Interviewer: What is the target here, and what is being designed against it?

Designer: The target is the mitomycin resistance protein from Actinomycetes, or possibly one domain of it. The binder is a minibinder, a small helical protein of 89 residues.

Interviewer: Here are the two sequences we start from.
Target: MSSELSELANVGPAVAAYFDRIGVTAIAQLRGQDPVELYERMSAAHGRRLDPCLLDTVMSAVDQAEGKPARPWWHYTPDRKRLLAGTRP
Starting binder: SLEVLEKAVREALKRGITTAEKIVQVFMNNLMNEILEMSPEEKKKFLEGFESALERIRKIARSYGVSEKEIKEMVKEMREAVKLVFSDD

Backbone model:
Amino acid sequence: MSSELSELANVGPAVAAYFDRIGVTAIAQLRGQDPVELYERMSAAHGRRLDPCLLDTVMSAVDQAEGKPARPWWHYTPDRKRLLAGTRP
Amino acid sequence: SLEVLEKAVREALKRGITTAEKIVQVFMNNLMNEILEMSPEEKKKFLEGFESALERIRKIARSYGVSEKEIKEMVKEMREAVKLVFSDD
């Protein structure tokens, strides 16, 4: 079963499934959302902290929903590392 | 696994995908699906085998007629992307 989100670049079946688990199945639901908050909800729903690379794809998905260019997911990795560095225990 | 990613690249080449940018995209999108389920030990094994897999991918691309210029660019981009994604800094 494919998700509307699979239409976005960088979003394959595995990533779409994580979005689905937190109730995000339409591109419109991503507009204005905080990618870190979405990732944290995904991790909570999963029962443990998910691989940080998932956040790269979530950042890409939110950008695309807001009309920004589709960039390769790993181009977000430097920004993601900076964002998560501020939340270290 | 690296075997899954190598297979994905070969299938893309069969479909006529021959630019460095697109080959790297295929490799990295398949890595995203794999990395979400990797343990720290599986990530270490991935890195240990990466250069050998890259050499195999270079040979595969050459056999499908990808130019040496594109192969060189593909190798550079793939190496940089993997380093970035697996680095902790």
């Amino acid at each position: 079963m494919s998700s509307e989100l699979s239409e976005l670049a960088n979003v394959g079946p595995a990533v779409a499934a994580y979005f689905d688990r937190i109730g995000v199945t339409a591109i419109a639901q991503l507009r204005g959302q905080d990618p870190v908050e979405l990732y944290e909800r995904m991790s909570a729903a999963h029962g443990r902290r998910l691989d940080p690379c998932l956040l790269d794809t979530v950042m890409s998905a939110v950008d695309q929903a807001e009309g920004k260019p589709a960039r390769p997911w790993w181009h977000y990795t430097p920004d993601r590392k900076r964002l998560l560095a501020g939340t270290r225990p | 696994s690296l075997e899954v990613l190598e297979k994905a690249v070969r299938e893309a080449l069969k479909r006529g995908i021959t630019t460095a940018e697109k080959i790297v995209q295929v490799f990295m999108n398949n890595l995203m699906n794999e990395i979400l389920e990797m343990s720290p030990e599986e990530k270490k094994k991935f890195l240990e085998g990466f250069e050998s897999a890259l050499e195999r991918i270079r040979k595969i691309a050459r056999s499908y007629g990808v130019s040496e210029k594109e192969i060189k660019e593909m190798v550079k981009e793939m190496r940089e992307a993997v380093k970035l994604v697996f680095s902790d800094d």

Interviewer: Where does the binder sit on the target?

Designer: Mostly on a greasy, aromatic surface. Binder helix 2 lies against the target's Trp73, Trp74, Cys53 and Leu54, with Leu36 also reaching Tyr18. Binder helix 4 and the tail after it cover Trp73, Trp74, Thr77, Pro78 and Lys81. On binder helix 3, Lys43 forms a salt bridge with the target's Asp51.

Interviewer: How firm is any of this?

Designer: The structures are models, and every verdict on binding is computed from how a structure predictor judges the interface, not measured. Whether any of these designs really binds is unknown.

Interviewer: Then take the first variant, Ile35Thr/Asp89Asn. Does it make the binder stick better to the target?

Designer: In the starting design, Ile35 on helix 2 packs against the target's Cys53, and Asp89, at the very end of the chain, just grazes Lys81. The prediction is no real change, so the starting design remains the incumbent. Thr35 makes only slight contact with Asp51, and Asn89 has no steady partner. Nearby, the binder's Met28 loses a backbone hydrogen bond to Trp73 while Asn29 gains a hydrogen bond to the same residue, which may be why things even out.

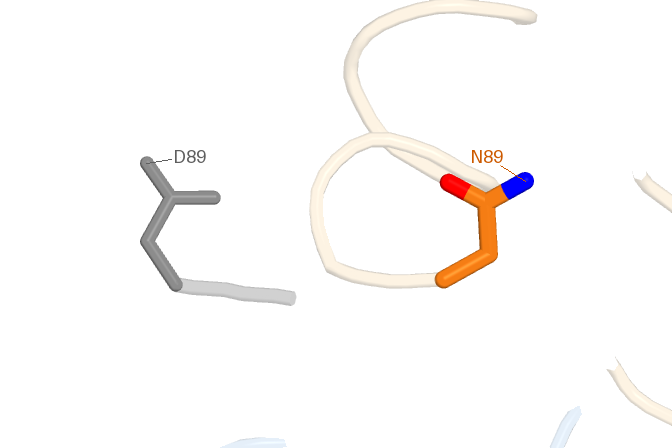
Asp89Asn at the end of the binder, with the old side chain in gray and the new one in orange; no target residue, which would be blue, is close enough to be drawn. These views use one predicted model apiece and draw its polar contacts as dashes; the discussion ignores those that don't recur across predictions.

Interviewer: Next, Leu2Met/Ile35Leu/Ser39Asp. Is its binding stronger or weaker?

Designer: Leu2 on helix 1 and Ser39 in the loop after helix 2 have no steady contact with the target, while Ile35 packs on Cys53. Neither, by the model: the two designs are about equal, and the incumbent stays. Leu35 still packs on Cys53, and the other two new residues still touch nothing steadily. Leucine and isoleucine are similar in size and greasiness, so a quiet result is unsurprising.

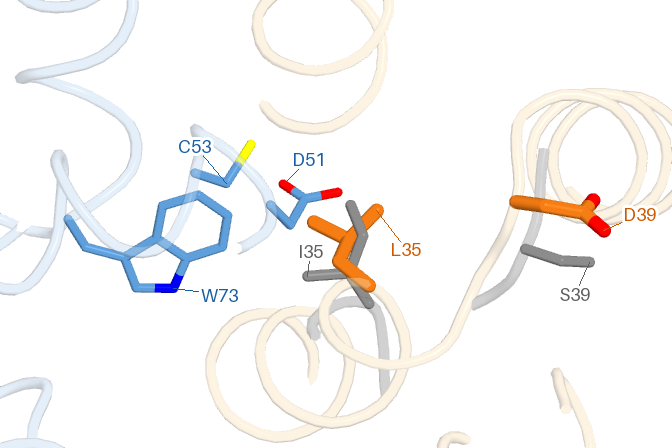
Ile35Leu and Ser39Asp, with the target's Asp51, Cys53 and Trp73.

Interviewer: Met32Phe is a single mutation. Does it show enhanced affinity over the incumbent?

Designer: Met32 sits on helix 2 and packs on the target's Cys53 and Trp73. Yes, predicted affinity is plainly enhanced, and Met32Phe becomes the incumbent. Phe32 keeps both contacts and adds Val15, Leu54 and Thr57. The likely reason is that a bulky aromatic ring covers more of this mostly nonpolar patch. Asp88, in the binder's tail, also picks up a salt bridge with Lys81.

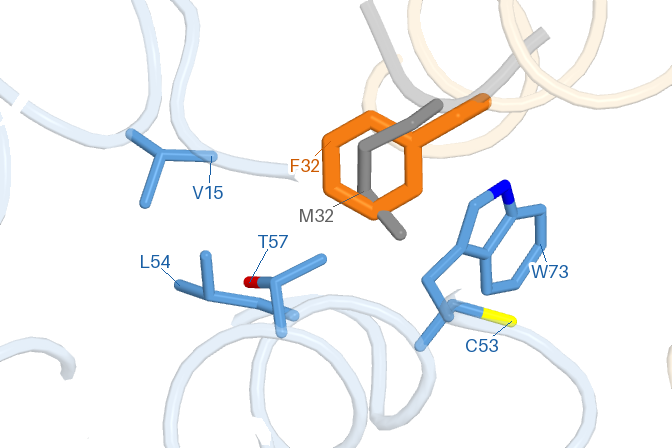
Met32Phe, with the target's Val15, Cys53, Leu54, Thr57 and Trp73.

Interviewer: Now Phe32Gln/Ala81Met, built on that. Does the binder hold on better?

Designer: Phe32 has the five contacts I just gave, and Ala81 on helix 4 packs on Trp74. No, binding is predicted to become far worse, and the incumbent stays. Gln32 hydrogen-bonds to the backbone of Asn10 and to Thr57, but of the old packing it keeps only Trp73. Met81 still packs on Trp74, while the binder's Val24 loses its own packing there. A polar side chain probably makes poor use of a greasy patch, though the pair doesn't show how much Met81 contributes.

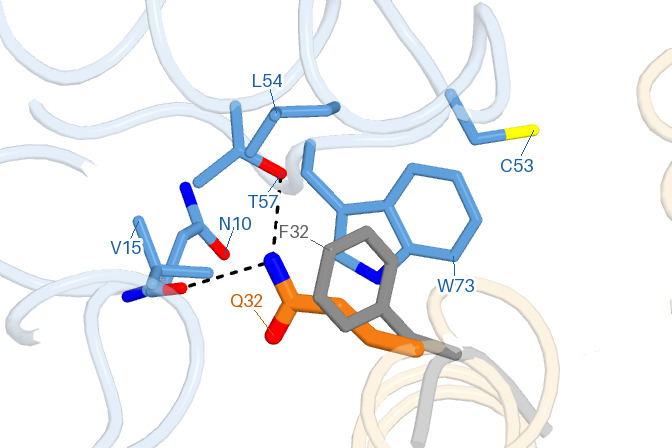
Phe32Gln, with the target's Asn10, Val15, Cys53, Leu54, Thr57 and Trp73.

Interviewer: Further along the same helix, Leu36Phe/Glu37Met. Stronger or weaker?

Designer: Leu36 packs on the target's Leu54, and Glu37 makes only a light contact with Tyr18. Weaker, and by a large margin in the prediction, so the incumbent is unchanged. Phe36 still packs on Leu54 and adds Asp51, while Met37 has no steady contact. Those contacts don't explain so large a drop, and with two mutations together I can't say which is responsible.

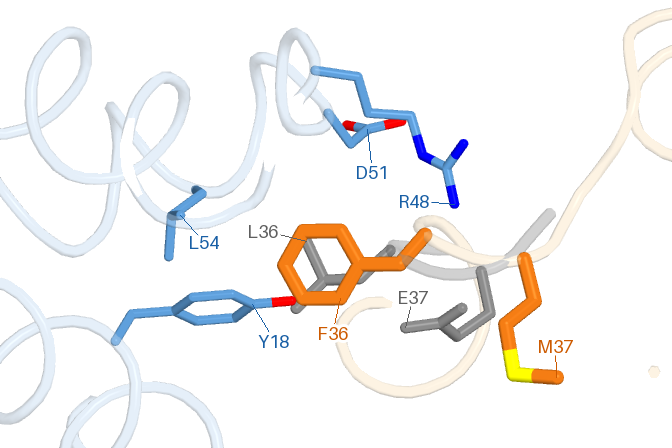
Leu36Phe and Glu37Met, with the target's Tyr18, Arg48, Asp51 and Leu54.

Interviewer: What about Leu36Asn alone? Does it show enhanced affinity over the incumbent?

Designer: The residue being replaced is the same Leu36, packed on Leu54. No, predicted affinity is severely diminished, and the incumbent stays. Yet Asn36 looks busy: it hydrogen-bonds to Tyr18 and to the backbone of Asp51, its own backbone hydrogen-bonds to Arg48, and it packs on Leu50 and Asp51. What it gives up is Leu54. My inference is that the new polar contacts don't repay the loss of a greasy side chain.

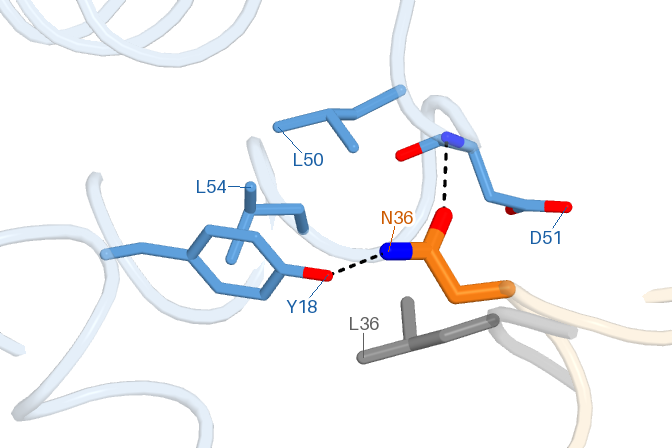
Leu36Asn, with the target's Tyr18, Leu50, Asp51 and Leu54.

Interviewer: Ile23Leu/Ile57Leu/Asp88Pro spreads its changes out. Does it make the binder stick better?

Designer: Ile23 on helix 2 and Ile57 on helix 3 have no steady contact with the target. Asp88, in the tail, forms salt bridges with Arg80 and Lys81 and packs on Lys81. Binding is expected to stay roughly where it was, and so does the incumbent. Both new leucines remain clear of the target, and Pro88 makes a backbone hydrogen bond to Lys81. Proline carries no charge, so the tail may simply be trading salt bridges for that hydrogen bond.

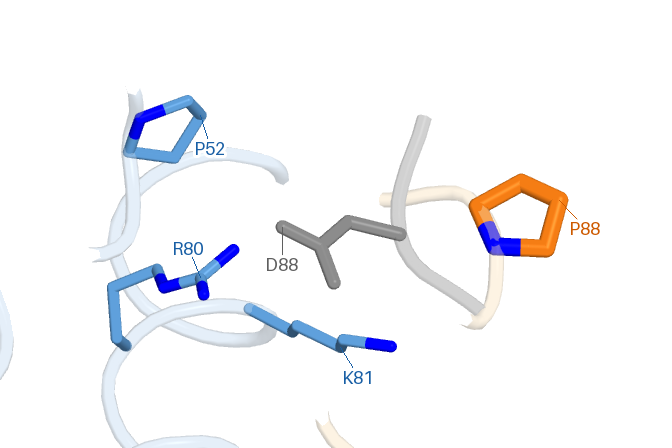
Asp88Pro, with the target's Pro52, Arg80 and Lys81.

Interviewer: Phe32Met/Ile35Leu puts methionine back at 32. Is it stronger or weaker than the incumbent?

Designer: Phe32 packs on Val15, Cys53, Leu54, Thr57 and Trp73, and Ile35 on Cys53. Weaker, plainly so in the prediction, and the incumbent holds. Met32 reaches only Cys53 and Trp73, and Leu35 keeps its packing on Cys53. The lost coverage at 32 is the likelier cause, since Ile35Leu came with no clear change in an earlier variant, though it wasn't alone there either.

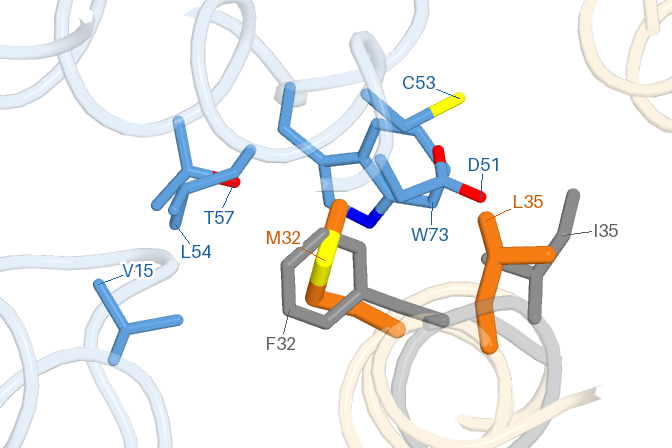
Phe32Met and Ile35Leu, with the target's Val15, Asp51, Cys53, Leu54, Thr57 and Trp73.

Interviewer: Then Ile23Leu/Glu34Leu/Glu73Lys. Any enhanced affinity?

Designer: None of the three old residues, Ile23 and Glu34 on helix 2 or Glu73 on helix 4, has a steady contact with the target. Yes, affinity is predicted to be plainly enhanced, and this triple becomes the incumbent on top of Met32Phe. The new residues don't touch the target steadily either. The model even loses Leu36's packing on Leu54 and Asp88's salt bridge with Lys81. The contacts leave the gain unexplained, and it belongs to the three mutations as a group.

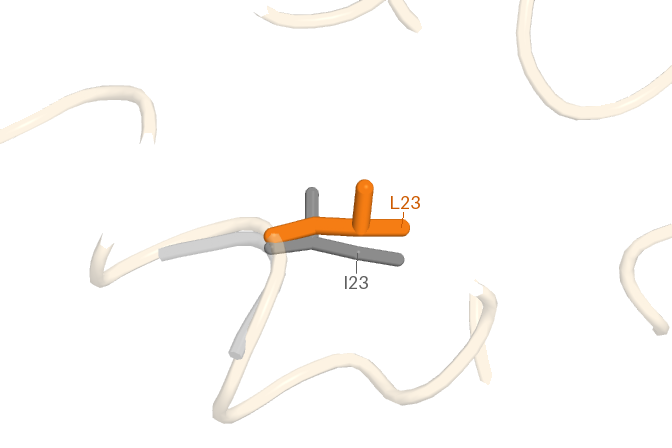
Ile23Leu on binder helix 2; no target residue is close enough to be drawn.

Interviewer: Met28Glu goes to the middle of helix 2. Does the binder stick better with it?

Designer: Met28 packs on both Trp73 and Trp74, and its backbone hydrogen-bonds to Trp73. No, the model expects much worse binding, so the incumbent stays. Glu28 keeps the backbone hydrogen bond, adds a hydrogen bond to Trp74 and packs on Pro72 and Trp74, but it no longer packs on Trp73. A negative charge probably suits this aromatic surface poorly, even with a hydrogen bond in return.

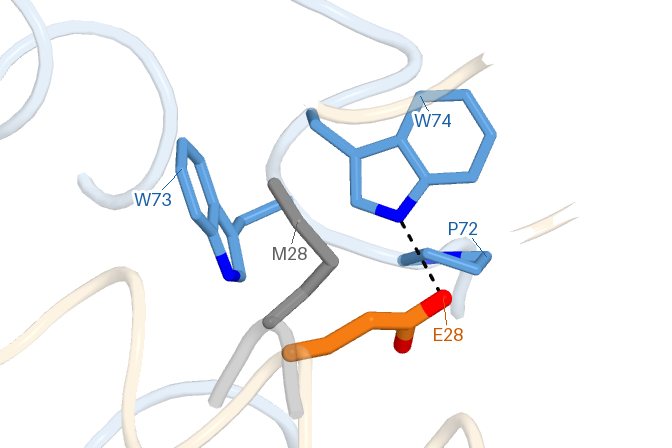
Met28Glu, with the target's Pro72, Trp73 and Trp74.

Interviewer: Leu2His/Asp88Pro brings proline back to the tail. Stronger or weaker?

Designer: Leu2, on helix 1, has no steady contact, and in this incumbent Asp88 only brushes Lys81. Stronger, a plain gain by prediction, and the pair is carried forward. His2 still touches nothing steadily, while Pro88 makes a backbone hydrogen bond to Lys81. Asp88 had salt bridges to give up when proline was first tried and has almost nothing to lose now, which may be why the results differ. Leu2His came along too, so the credit is shared.

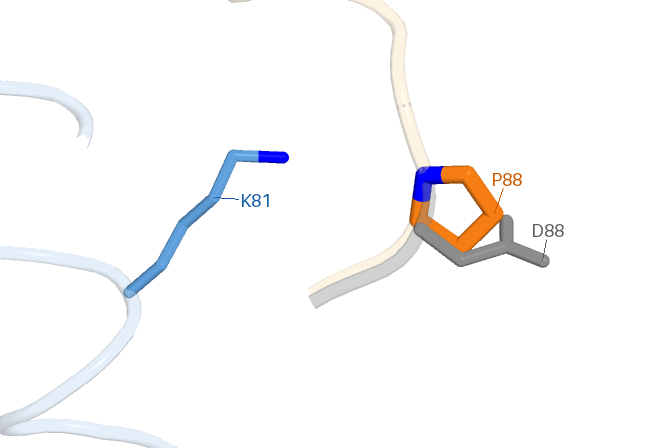
Asp88Pro, with the target's Lys81.

Interviewer: With Phe32Thr/Pro88Ser, is affinity enhanced over the incumbent?

Designer: Phe32 has its five packing contacts, and Pro88 has the backbone hydrogen bond to Lys81. No, affinity is predicted to be greatly diminished, and the incumbent stays. Thr32 packs on Trp73 and hydrogen-bonds to it but loses Val15, Cys53, Leu54 and Thr57, and Ser88 barely meets Lys81. Threonine is small and partly polar, so it likely leaves much of the patch uncovered. How much Ser88 adds to the loss can't be separated out.

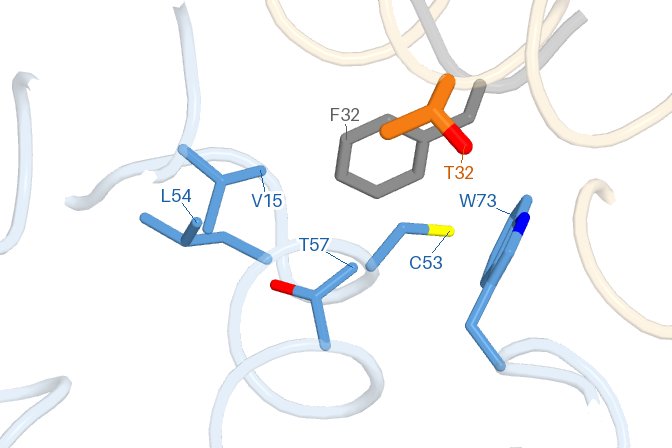
Phe32Thr, with the target's Val15, Cys53, Leu54, Thr57 and Trp73.

Interviewer: Glu77Ile is on helix 4. Does it help the binder stick?

Designer: Glu77 has no steady contact with the target. Binding is predicted to stay about level, so the incumbent is kept. Ile77 makes no steady contact either, which fits a position away from the interface.

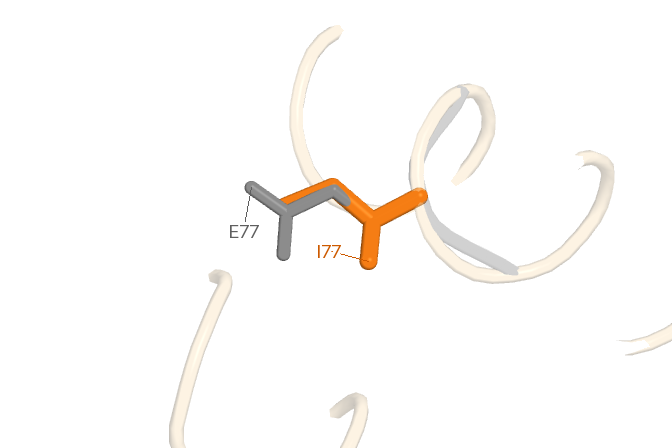
Glu77Ile on binder helix 4; no target residue is close enough to be drawn.

Interviewer: And Val85Ala, on the same helix: stronger or weaker?

Designer: Val85 packs on Trp73. Weaker, by a wide margin in the prediction, and the incumbent stays. Ala85 still packs on Trp73, so the contact survives in name. Alanine is smaller, though, and probably covers less of the tryptophan. With only one mutation, the loss can be pinned to this position.

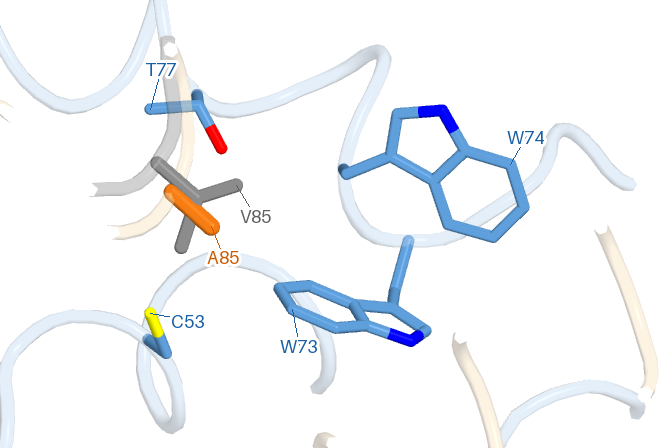
Val85Ala, with the target's Cys53, Trp73, Trp74 and Thr77.

Interviewer: Does Lys72Glu, a charge reversal, show enhanced affinity?

Designer: Lys72, on helix 4, has no steady contact with the target. No, the predicted affinity is comparable, and the incumbent is unchanged. Glu72 touches nothing steadily either, so the reversed charge has no close partner to gain or lose.

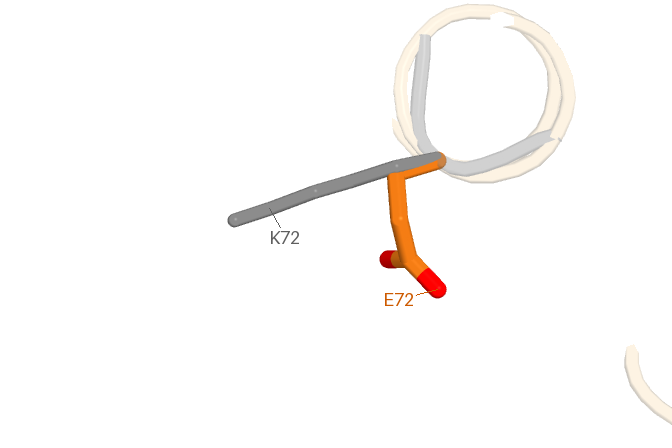
Lys72Glu on binder helix 4; no target residue is close enough to be drawn.

Interviewer: Back to position 36 with Leu36Met. Does the binder stick better?

Designer: In this incumbent Leu36 touches Ala14, Asp51 and Leu54 only lightly. Binding is predicted to stay roughly where it was, so the incumbent stays too. Met36 packs on Tyr18, Leu50, Asp51 and Leu54, and Asn29 gains a hydrogen bond to Trp73. Methionine is greasy and close to leucine in size, which fits an even result, although the extra contacts bring no predicted gain.

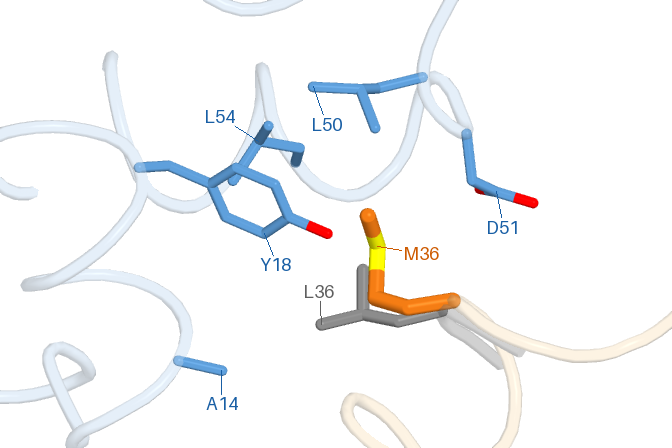
Leu36Met, with the target's Ala14, Tyr18, Leu50, Asp51 and Leu54.

Interviewer: Pro40Glu, at the start of helix 3. Stronger or weaker?

Designer: Pro40 has no steady contact with the target. Neither; the model puts the two about equal, and the incumbent stays. Glu40 doesn't reach the target steadily, so there is little at the interface to change.

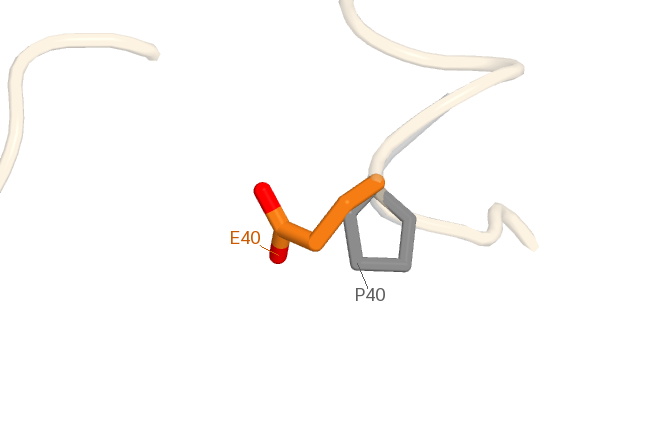
Pro40Glu on binder helix 3; no target residue is close enough to be drawn.

Interviewer: So which design stands at the end?

Designer: The one carrying Met32Phe, Ile23Leu/Glu34Leu/Glu73Lys and Leu2His/Asp88Pro. It is predicted to bind far more strongly than the starting design, and the model is confident in its interface.
Final binder: SHEVLEKAVREALKRGITTAEKLVQVFMNNLFNLILEMSPEEKKKFLEGFESALERIRKIARSYGVSEKEIKKMVKEMREAVKLVFSPD

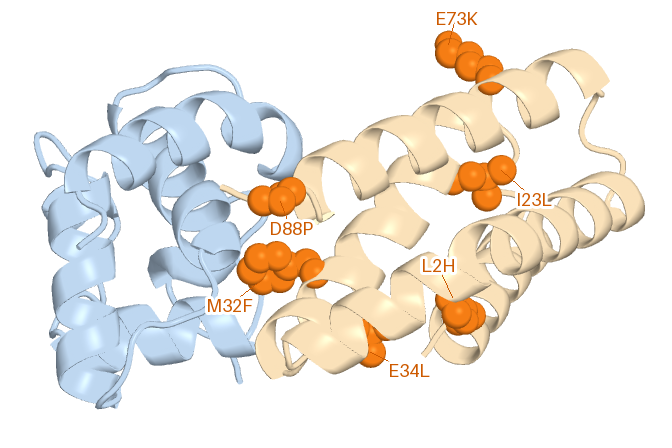
The whole final complex, with the target in pale blue, the binder in pale orange and the side chains that differ from the start as orange spheres.

Interviewer: What does this target want from a binder?

Designer: The predictions favor a greasy helix 2 against the target's two tryptophans and the patch beside them. Position 32 wants a large aromatic: phenylalanine outranks methionine, and the variants with glutamine or threonine there fall far behind, though each carried a second mutation. Position 28 wants a greasy side chain such as methionine and should not be glutamate. Position 36 accepts leucine or methionine but not asparagine; phenylalanine is doubtful, having been tried only alongside Glu37Met. Position 35 looks forgiving, though it was never changed alone.

Interviewer: And helix 4 and the tail?

Designer: Keep valine at 85, because trimming it to alanine is predicted to be costly. Proline at 88 is favored when the aspartate there has no firm salt bridge, with the caveat that it always came with other changes. In the final model Asp89 forms salt bridges with Arg80, Lys81 and Arg88, and Lys43 forms one with Asp51. An acid facing those basic residues and a base facing Asp51 make sense, but Lys43 was never varied, and Asp89Asn, tried early and in company, changed little.

Interviewer: What should a designer avoid?

Designer: Avoid swapping greasy side chains for polar or charged ones at the center of helix 2, even when the model shows new hydrogen bonds in return. Don't judge a design by its contacts alone, either: the Ile23Leu/Glu34Leu/Glu73Lys gain came from positions that don't steadily touch the target, while single changes at 40, 72 and 77, also away from it, did nothing noticeable.